Q: What is the target, and how does the starting design sit on it?

The target is bacterial large ribosomal subunit protein bL21: MEFAVIKTGGKQYKVSVGDSVNIEKMRGEFKEGDKITFDKVLLVDNGKDTTTIGTPYIDGAKVEAVLEKIGRAKKVIVIKYKQKSRYFKKNGHRQPFFKVKIAAIV

The starting design is a 64-residue minibinder: EEKFRRVFRRILDSPNLSPKERRIVEEMEAAPPDEEQAREWFDLLLLIVDDRSARYLIRRFAAQ

This is the structural model for those sequences.
Amino acid sequence: MEFAVIKTGGKQYKVSVGDSVNIEKMRGEFKEGDKITFDKVLLVDNGKDTTTIGTPYIDGAKVEAVLEKIGRAKKVIVIKYKQKSRYFKKNGHRQPFFKVKIAAIV
Amino acid sequence: EEKFRRVFRRILDSPNLSPKERRIVEEMEAAPPDEEQAREWFDLLLLIVDDRSARYLIRRFAAQ
């Protein structure tokens, strides 16, 4: 019914209160149970007759969530031994993700 | 920016937009974006527009 669109990690996500959404890991130290606030909100729909769209973001709009799970995607290792680049220093890199539960659209 | 106004007009010609979807695209047409904002708005539209024909049109414009 009510929903918002947020941008985090270079991607957009359509979210409603009560949804569990997998997003790209955010920078910083996080633990399961932590509260996360998304302040880059592109659109809020109140589920009735009002939709607000940002240019690019809606000032003062926030989406609050709780970090449910920290996971990792399958490792990508194909380049770690063939390059003199920074890839060697990141040879164990995997695509981490956060699973977040949407608590509020404010 | 002028080209994005025409693009949003084309999306509005779709017969299957809901009243809410139509209102959103009308706001976009009225205040047409620059190139960077347009990419954000096309991705946004692909998240909220349900009609397959309209989504196809949006994807085509987003790929340009």

A: All structures and outcomes here come from prediction, and real binding may differ. The binder's second and third helices lie against the target's strands. From the second, Lys20 forms a salt bridge with target Asp45, while Ile24 and Met28 meet target Ile53. From the third, Glu40 pairs with target Lys7, Trp41 touches target Ile53, and Leu44, Leu47 and Ile48 cover a patch that includes target Phe3, Val5, Tyr13 and Leu43. Each step modifies the parent sequence, the best design so far, and only improvements are carried forward.

Q: What does E40Y/W41M do?

A: Glu40 bonds to target Lys7 and Gln12, and Trp41 rests against target Ile53. The modelled interface deteriorates, with no reliable placement for the binder. Losing the charge pair, the large ring or both could be responsible.

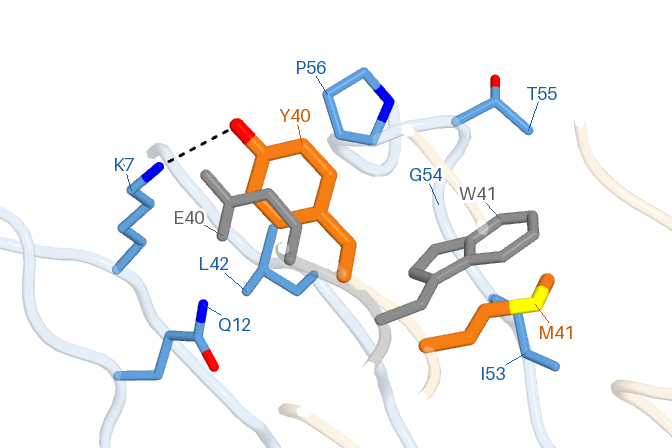
E40Y/W41M near target Lys7, Gln12 and Ile53, with old side chains gray, new ones orange and target residues blue. Each close-up shows one of several predicted models, with close polar atoms joined by dashes; only those that persist from model to model count as bonds in the text.

Q: What about F42L?

A: Phe42, in the third helix, has no consistent contact with the target. The swap is computed to be favorable and enters the parent sequence. Leu42 makes no steady contact either, but binder Glu40 now reaches target Leu42, and Trp41 reaches target Thr55. The effect is probably indirect, perhaps through how the helix settles.

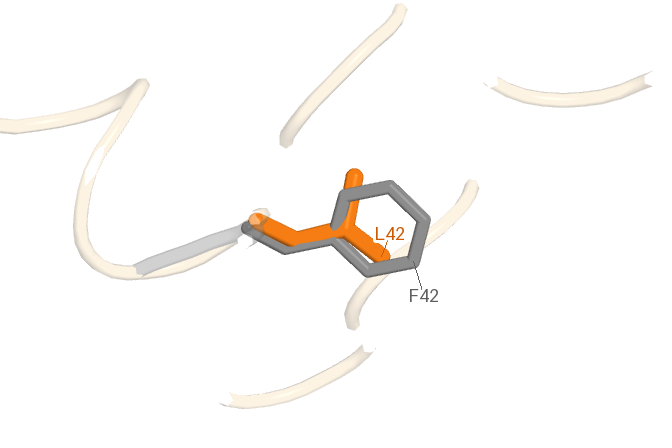
F42L, with no target residue near enough to be drawn.

Q: And L44F/I48V?

A: Leu44 lies against target Val5 and Leu43, its backbone bonded to target Gln12, while Ile48 meets target Phe3. This is a much poorer predicted binder. Phe44 adds target Leu42 to its neighbors and Val48 keeps Phe3, but Trp41 leaves target Thr55. The ring may crowd the patch, or valine may fill too little of it.

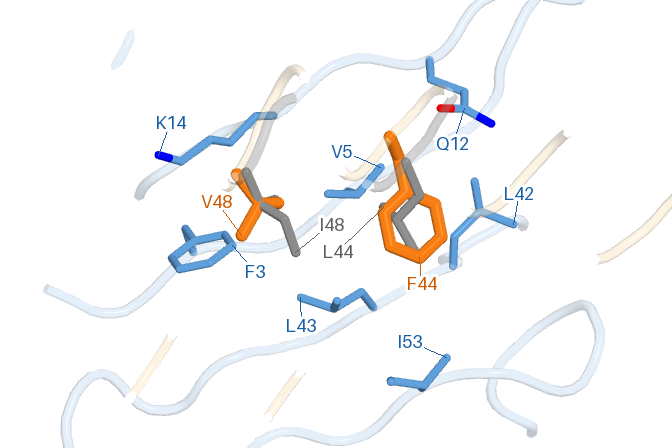
L44F/I48V beside target Phe3, Val5, Gln12 and Leu43.

Q: How does K20M/E40S fare?

A: Lys20 and Glu40 form salt bridges with target Asp45 and Lys7, respectively. Predicted binding is essentially unchanged. Met20 turns to target Phe3, and Ser40 keeps the hydrogen bonds to target Gln12. Binder Arg23 takes over the pairing with Asp45, which may offset the losses.

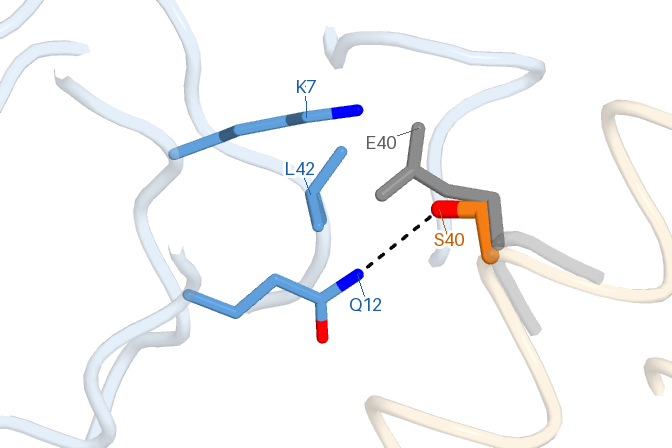
E40S with target Lys7, Gln12 and Leu42.

Q: What happens with K20E/L47Q?

A: Lys20 pairs with target Asp45, and Leu47 leans on target Gln12 and Tyr13. The modelled interaction gets far weaker, and the binder's position becomes uncertain. Glutamate could repel Asp45, while glutamine makes a nonpolar contact polar, so either may contribute.

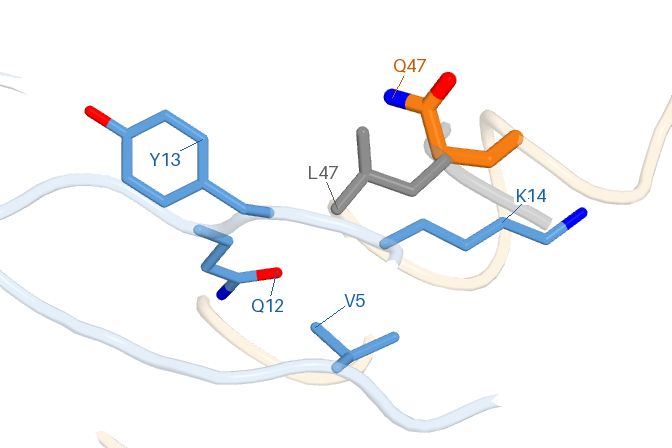
L47Q overlaid on the parent sequence's pose, near target Val5, Gln12, Tyr13 and Lys14.

Q: And L44A/I48A?

A: Leu44 and Ile48 together cover target Val5, Leu43 and Phe3. The pair is predicted to impair binding severely. No dependable arrangement emerges, plausibly because the methyl groups leave too much of this hydrophobic surface uncovered.

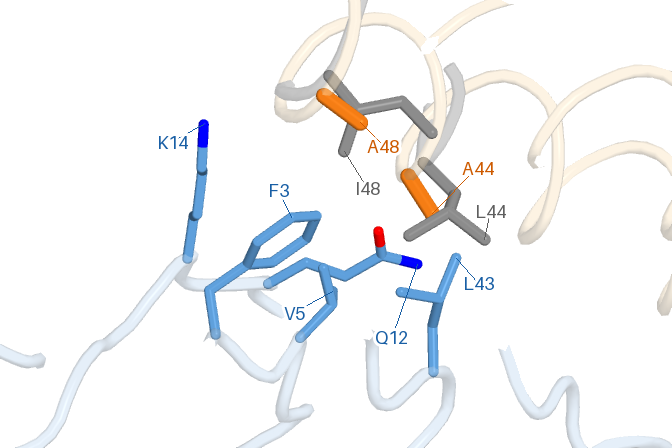
L44A/I48A facing target Phe3, Val5 and Leu43.

Q: What comes of E40R/I48V?

A: Glu40 engages target Lys7, Gln12 and Leu42, and Ile48 touches target Phe3. The modelled interface deteriorates sharply. Val48 stays on Phe3, but Arg40 touches only target Pro56, and Leu44 loses its backbone bond to Gln12. A positive charge near Lys7 is a likely problem, although I48V also appears in an earlier large setback.

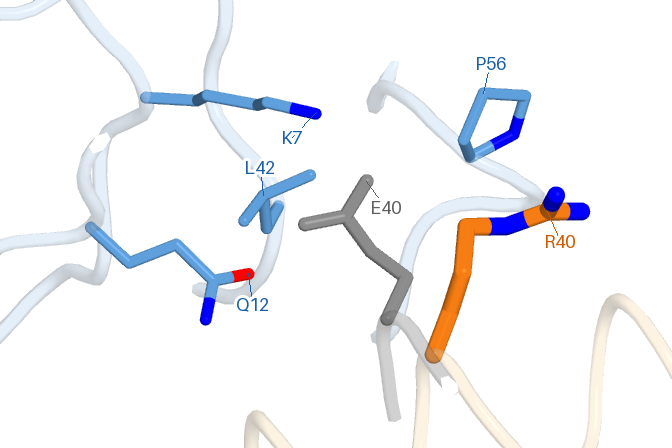
E40R among target Lys7, Gln12, Leu42 and Pro56.

Q: What does E27V/L44A do?

A: Glu27, in the second helix, only grazes target Ile53, while Leu44 covers target Val5 and Leu43. The modelled interaction holds about steady. Ala44 retains just the backbone bond to target Gln12, and Val27 settles against Ile53. That gain may balance the loss, or a small residue at 44 may be tolerable while Ile48 remains.

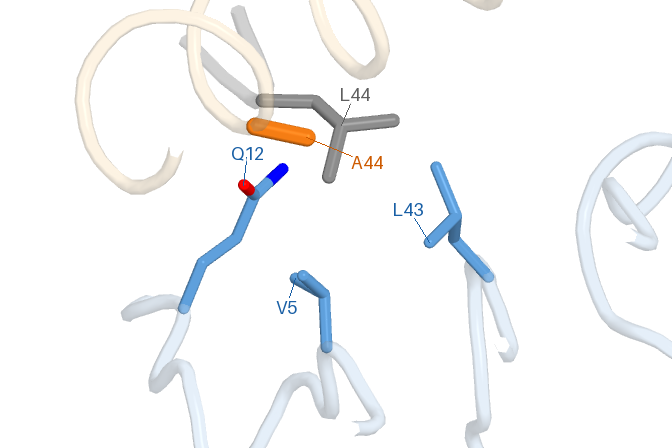
L44A with target Val5, Gln12 and Leu43.

Q: How about L44N?

A: Leu44 offers a nonpolar side chain to target Val5 and Leu43. The swap is computed to be strongly unfavorable. Asn44 keeps Val5 and the backbone bond to target Gln12, but loses Leu43. Since asparagine is close to leucine in size, the likely cost is burying a polar amide against hydrocarbon.

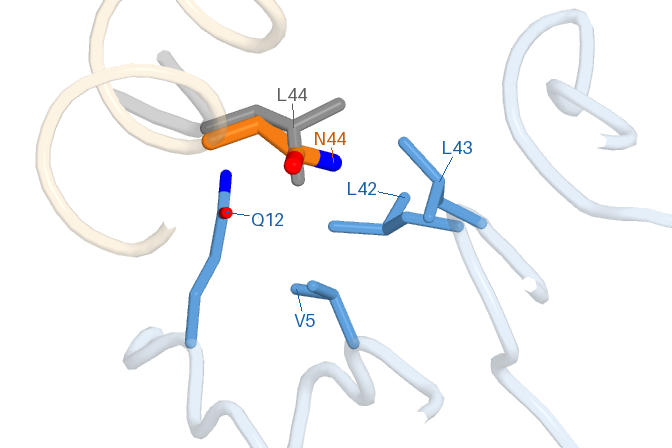
L44N beside target Val5, Gln12, Leu42 and Leu43.

Q: And Q37M/E40S?

A: Gln37, in the third helix, touches target Pro56, and Glu40 bonds to target Lys7 and Gln12. The result is a poorer predicted binder. Met37 shifts to target Thr55, which Trp41 leaves. Ser40 now merely brushes Gln12, and Leu44 loses its bond there too. Serine seems to hold this network less reliably than glutamate, though methionine may be what disturbs it.

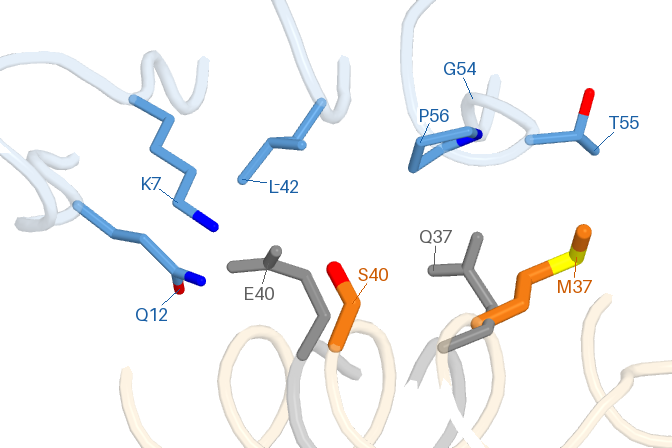
Q37M/E40S near target Lys7, Gln12, Thr55 and Pro56.

Q: What is the effect of R23N/I24F?

A: Arg23 makes glancing contact with target Asp49, while Ile24 sits against target Thr51 and Ile53. The modelled interaction gets much weaker. Asn23 finds no lasting partner, and Phe24 keeps Thr51 but loses Ile53. A rigid ring may fit this spot badly, though this step cannot separate the swaps.

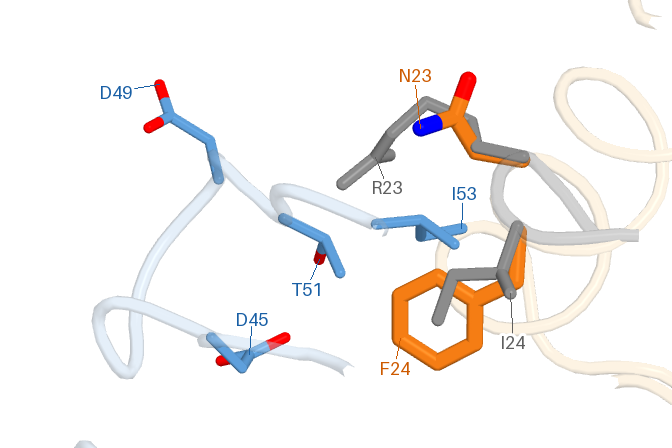
R23N/I24F with target Asp45, Asp49, Thr51 and Ile53.

Q: What about K20F?

A: Lys20 supplies the salt bridge to target Asp45. The swap is predicted to impair binding. Phe20 meets target Phe3 instead, while Glu40 loses target Leu42 and Trp41 loses target Thr55. Designs with Met20 or Ala44 give up Lys20's bridge at no net cost, so the ring's bulk may matter alongside the missing charge.

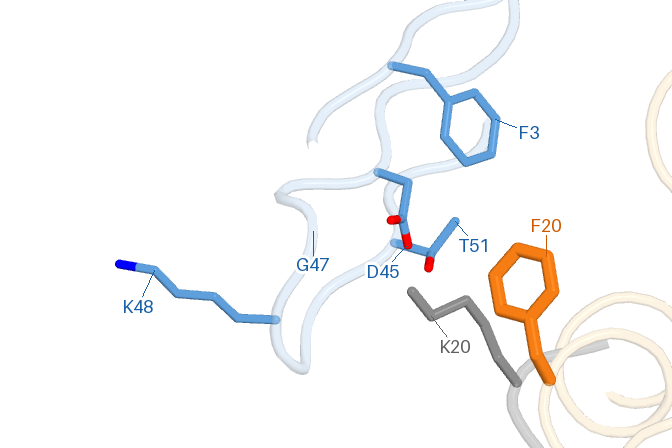
K20F near target Phe3, Asp45 and Lys48.

Q: And R23N alone?

A: Arg23 just skims target Asp49. Predicted binding stays about level. Asn23 has no stable contact, and Lys20 gains a hydrogen bond to the backbone of target Lys48. This points to I24F as the main cause of the loss in R23N/I24F.

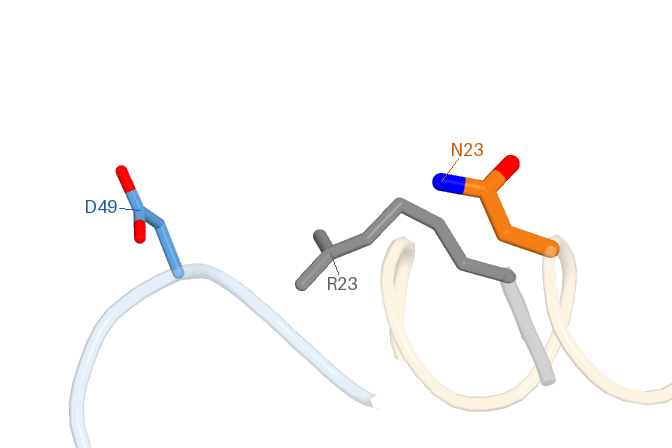
R23N beside target Asp49.

Q: How does Q37V/L44T fare?

A: Gln37 touches target Pro56, and Leu44 covers target Val5 and Leu43. The modelled interface improves, and both swaps join the parent sequence. Val37 contacts target Thr55 as well as Pro56. Thr44 preserves leucine's contacts and adds a side-chain hydrogen bond to target Gln12, while Trp41 bonds to the backbone of target Gly54. Threonine's methyl and hydroxyl plausibly suit this mixed surface, but neither swap can take sole credit.

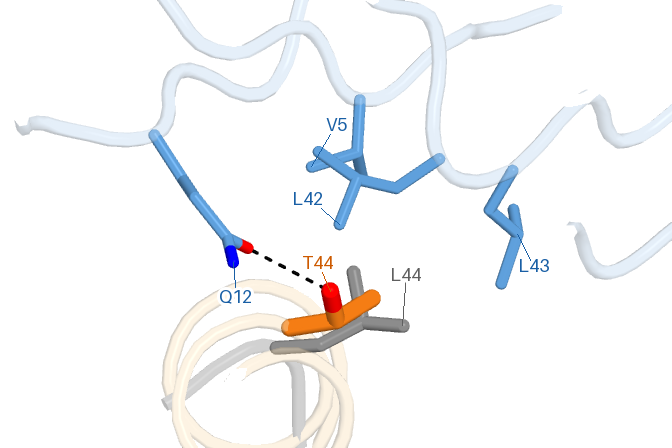
L44T with target Val5, Gln12, Leu42 and Leu43.

Q: What does T44D do?

A: Thr44 touches target Val5 and Leu43 and bonds to target Gln12. The variant is a far poorer predicted binder. Asp44 still bonds to Gln12 and meets target Leu42, but loses Val5, Leu43 and the backbone bond. As with asparagine, a strongly polar side chain seems ill suited here, even with a hydrogen-bond partner.

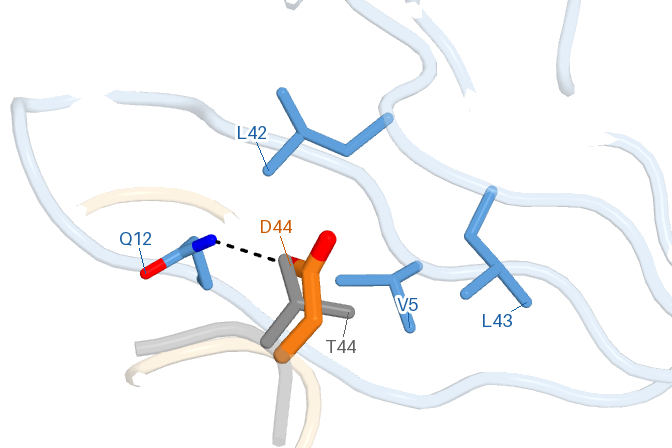
T44D among target Val5, Gln12, Leu42 and Leu43.

Q: And D13R/E27Q?

A: Asp13, in the first helix, has no regular target contact, and Glu27 now rests against target Ile53. The modelled interaction gets stronger, so both swaps are kept. Gln27 retains Ile53 and bonds to the backbone of target Thr51, while Ile48 gains target Leu43. An amide can donate a hydrogen bond where a carboxylate cannot, which may explain the gain. Arg13 makes no steady contact, and its share is unknown.

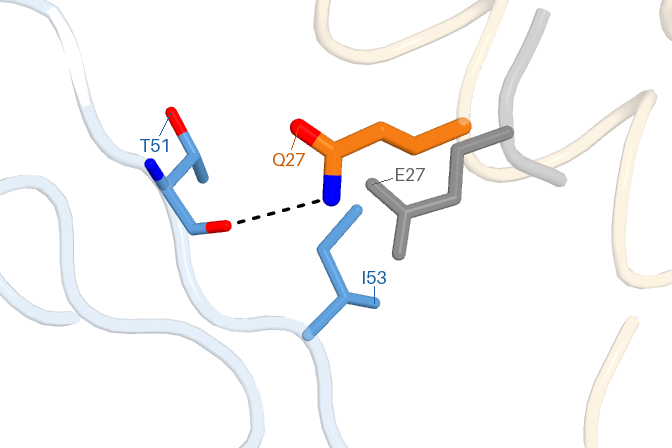
E27Q beside target Thr51 and Ile53.

Q: What happens with L47Y/I48L?

A: Leu47 spans target Gln12, Tyr13 and Lys14, and Ile48 meets target Phe3 and Leu43. The pair is computed to be highly unfavorable. Tyr47 bonds to the backbone of Gln12 but loses Tyr13 and Lys14, and Leu48 keeps only Phe3. Side-chain shape probably matters here, with the new bond failing to repay the lost packing.

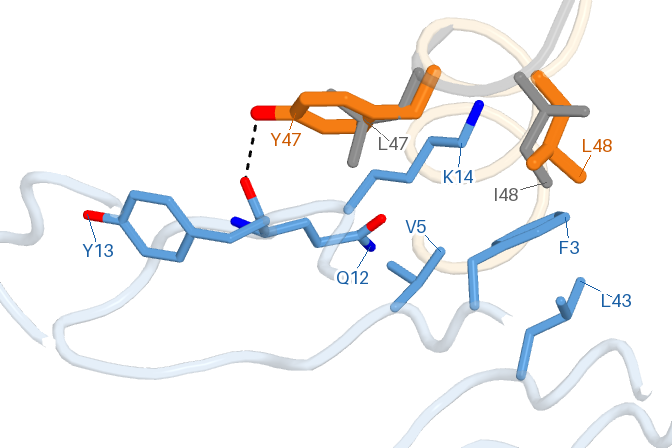
L47Y/I48L near target Phe3, Gln12, Tyr13, Lys14 and Leu43.

Q: Which design comes out best overall?

A: The one carrying D13R/E27Q/Q37V/F42L/L44T. It is a far better predicted binder than the start, with a confidently modelled interface.

Its sequence is: EEKFRRVFRRILRSPNLSPKERRIVEQMEAAPPDEEVAREWLDTLLLIVDDRSARYLIRRFAAQ

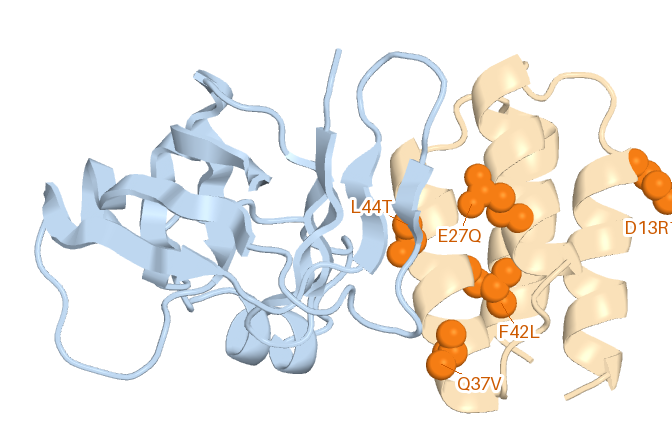
The whole final complex, with the target pale blue, the binder pale orange and side chains that differ from the start as orange spheres.

Q: What does this target want from a binder?

A: The predictions favor aliphatic side chains over the target's hydrophobic strands, with hydrogen bonds at their edges. On the third helix, that means Leu47 across target Gln12 to Lys14, Ile48 on target Phe3 and Leu43, and at 44 a side chain such as threonine that can touch target Val5 while bonding to Gln12. Glu40 suits target Lys7, and Val37 and Trp41 cover the target's Gly54 to Pro56 loop. Away from the contact surface, leucine is preferred to phenylalanine at 42.

On the second helix, the predictions favor Ile24 by target Thr51, Met28 on target Ile53, an amide at 27 to reach the target backbone, and Lys20 opposite target Asp45. Position 23 appears tolerant.

They disfavor asparagine or aspartate at 44 and phenylalanine at 20, and probably at 24. Charge reversals at 20 or 40, aromatics at 40, 44 or 47, and replacements for Ile48 also look risky, though that evidence comes only from paired swaps.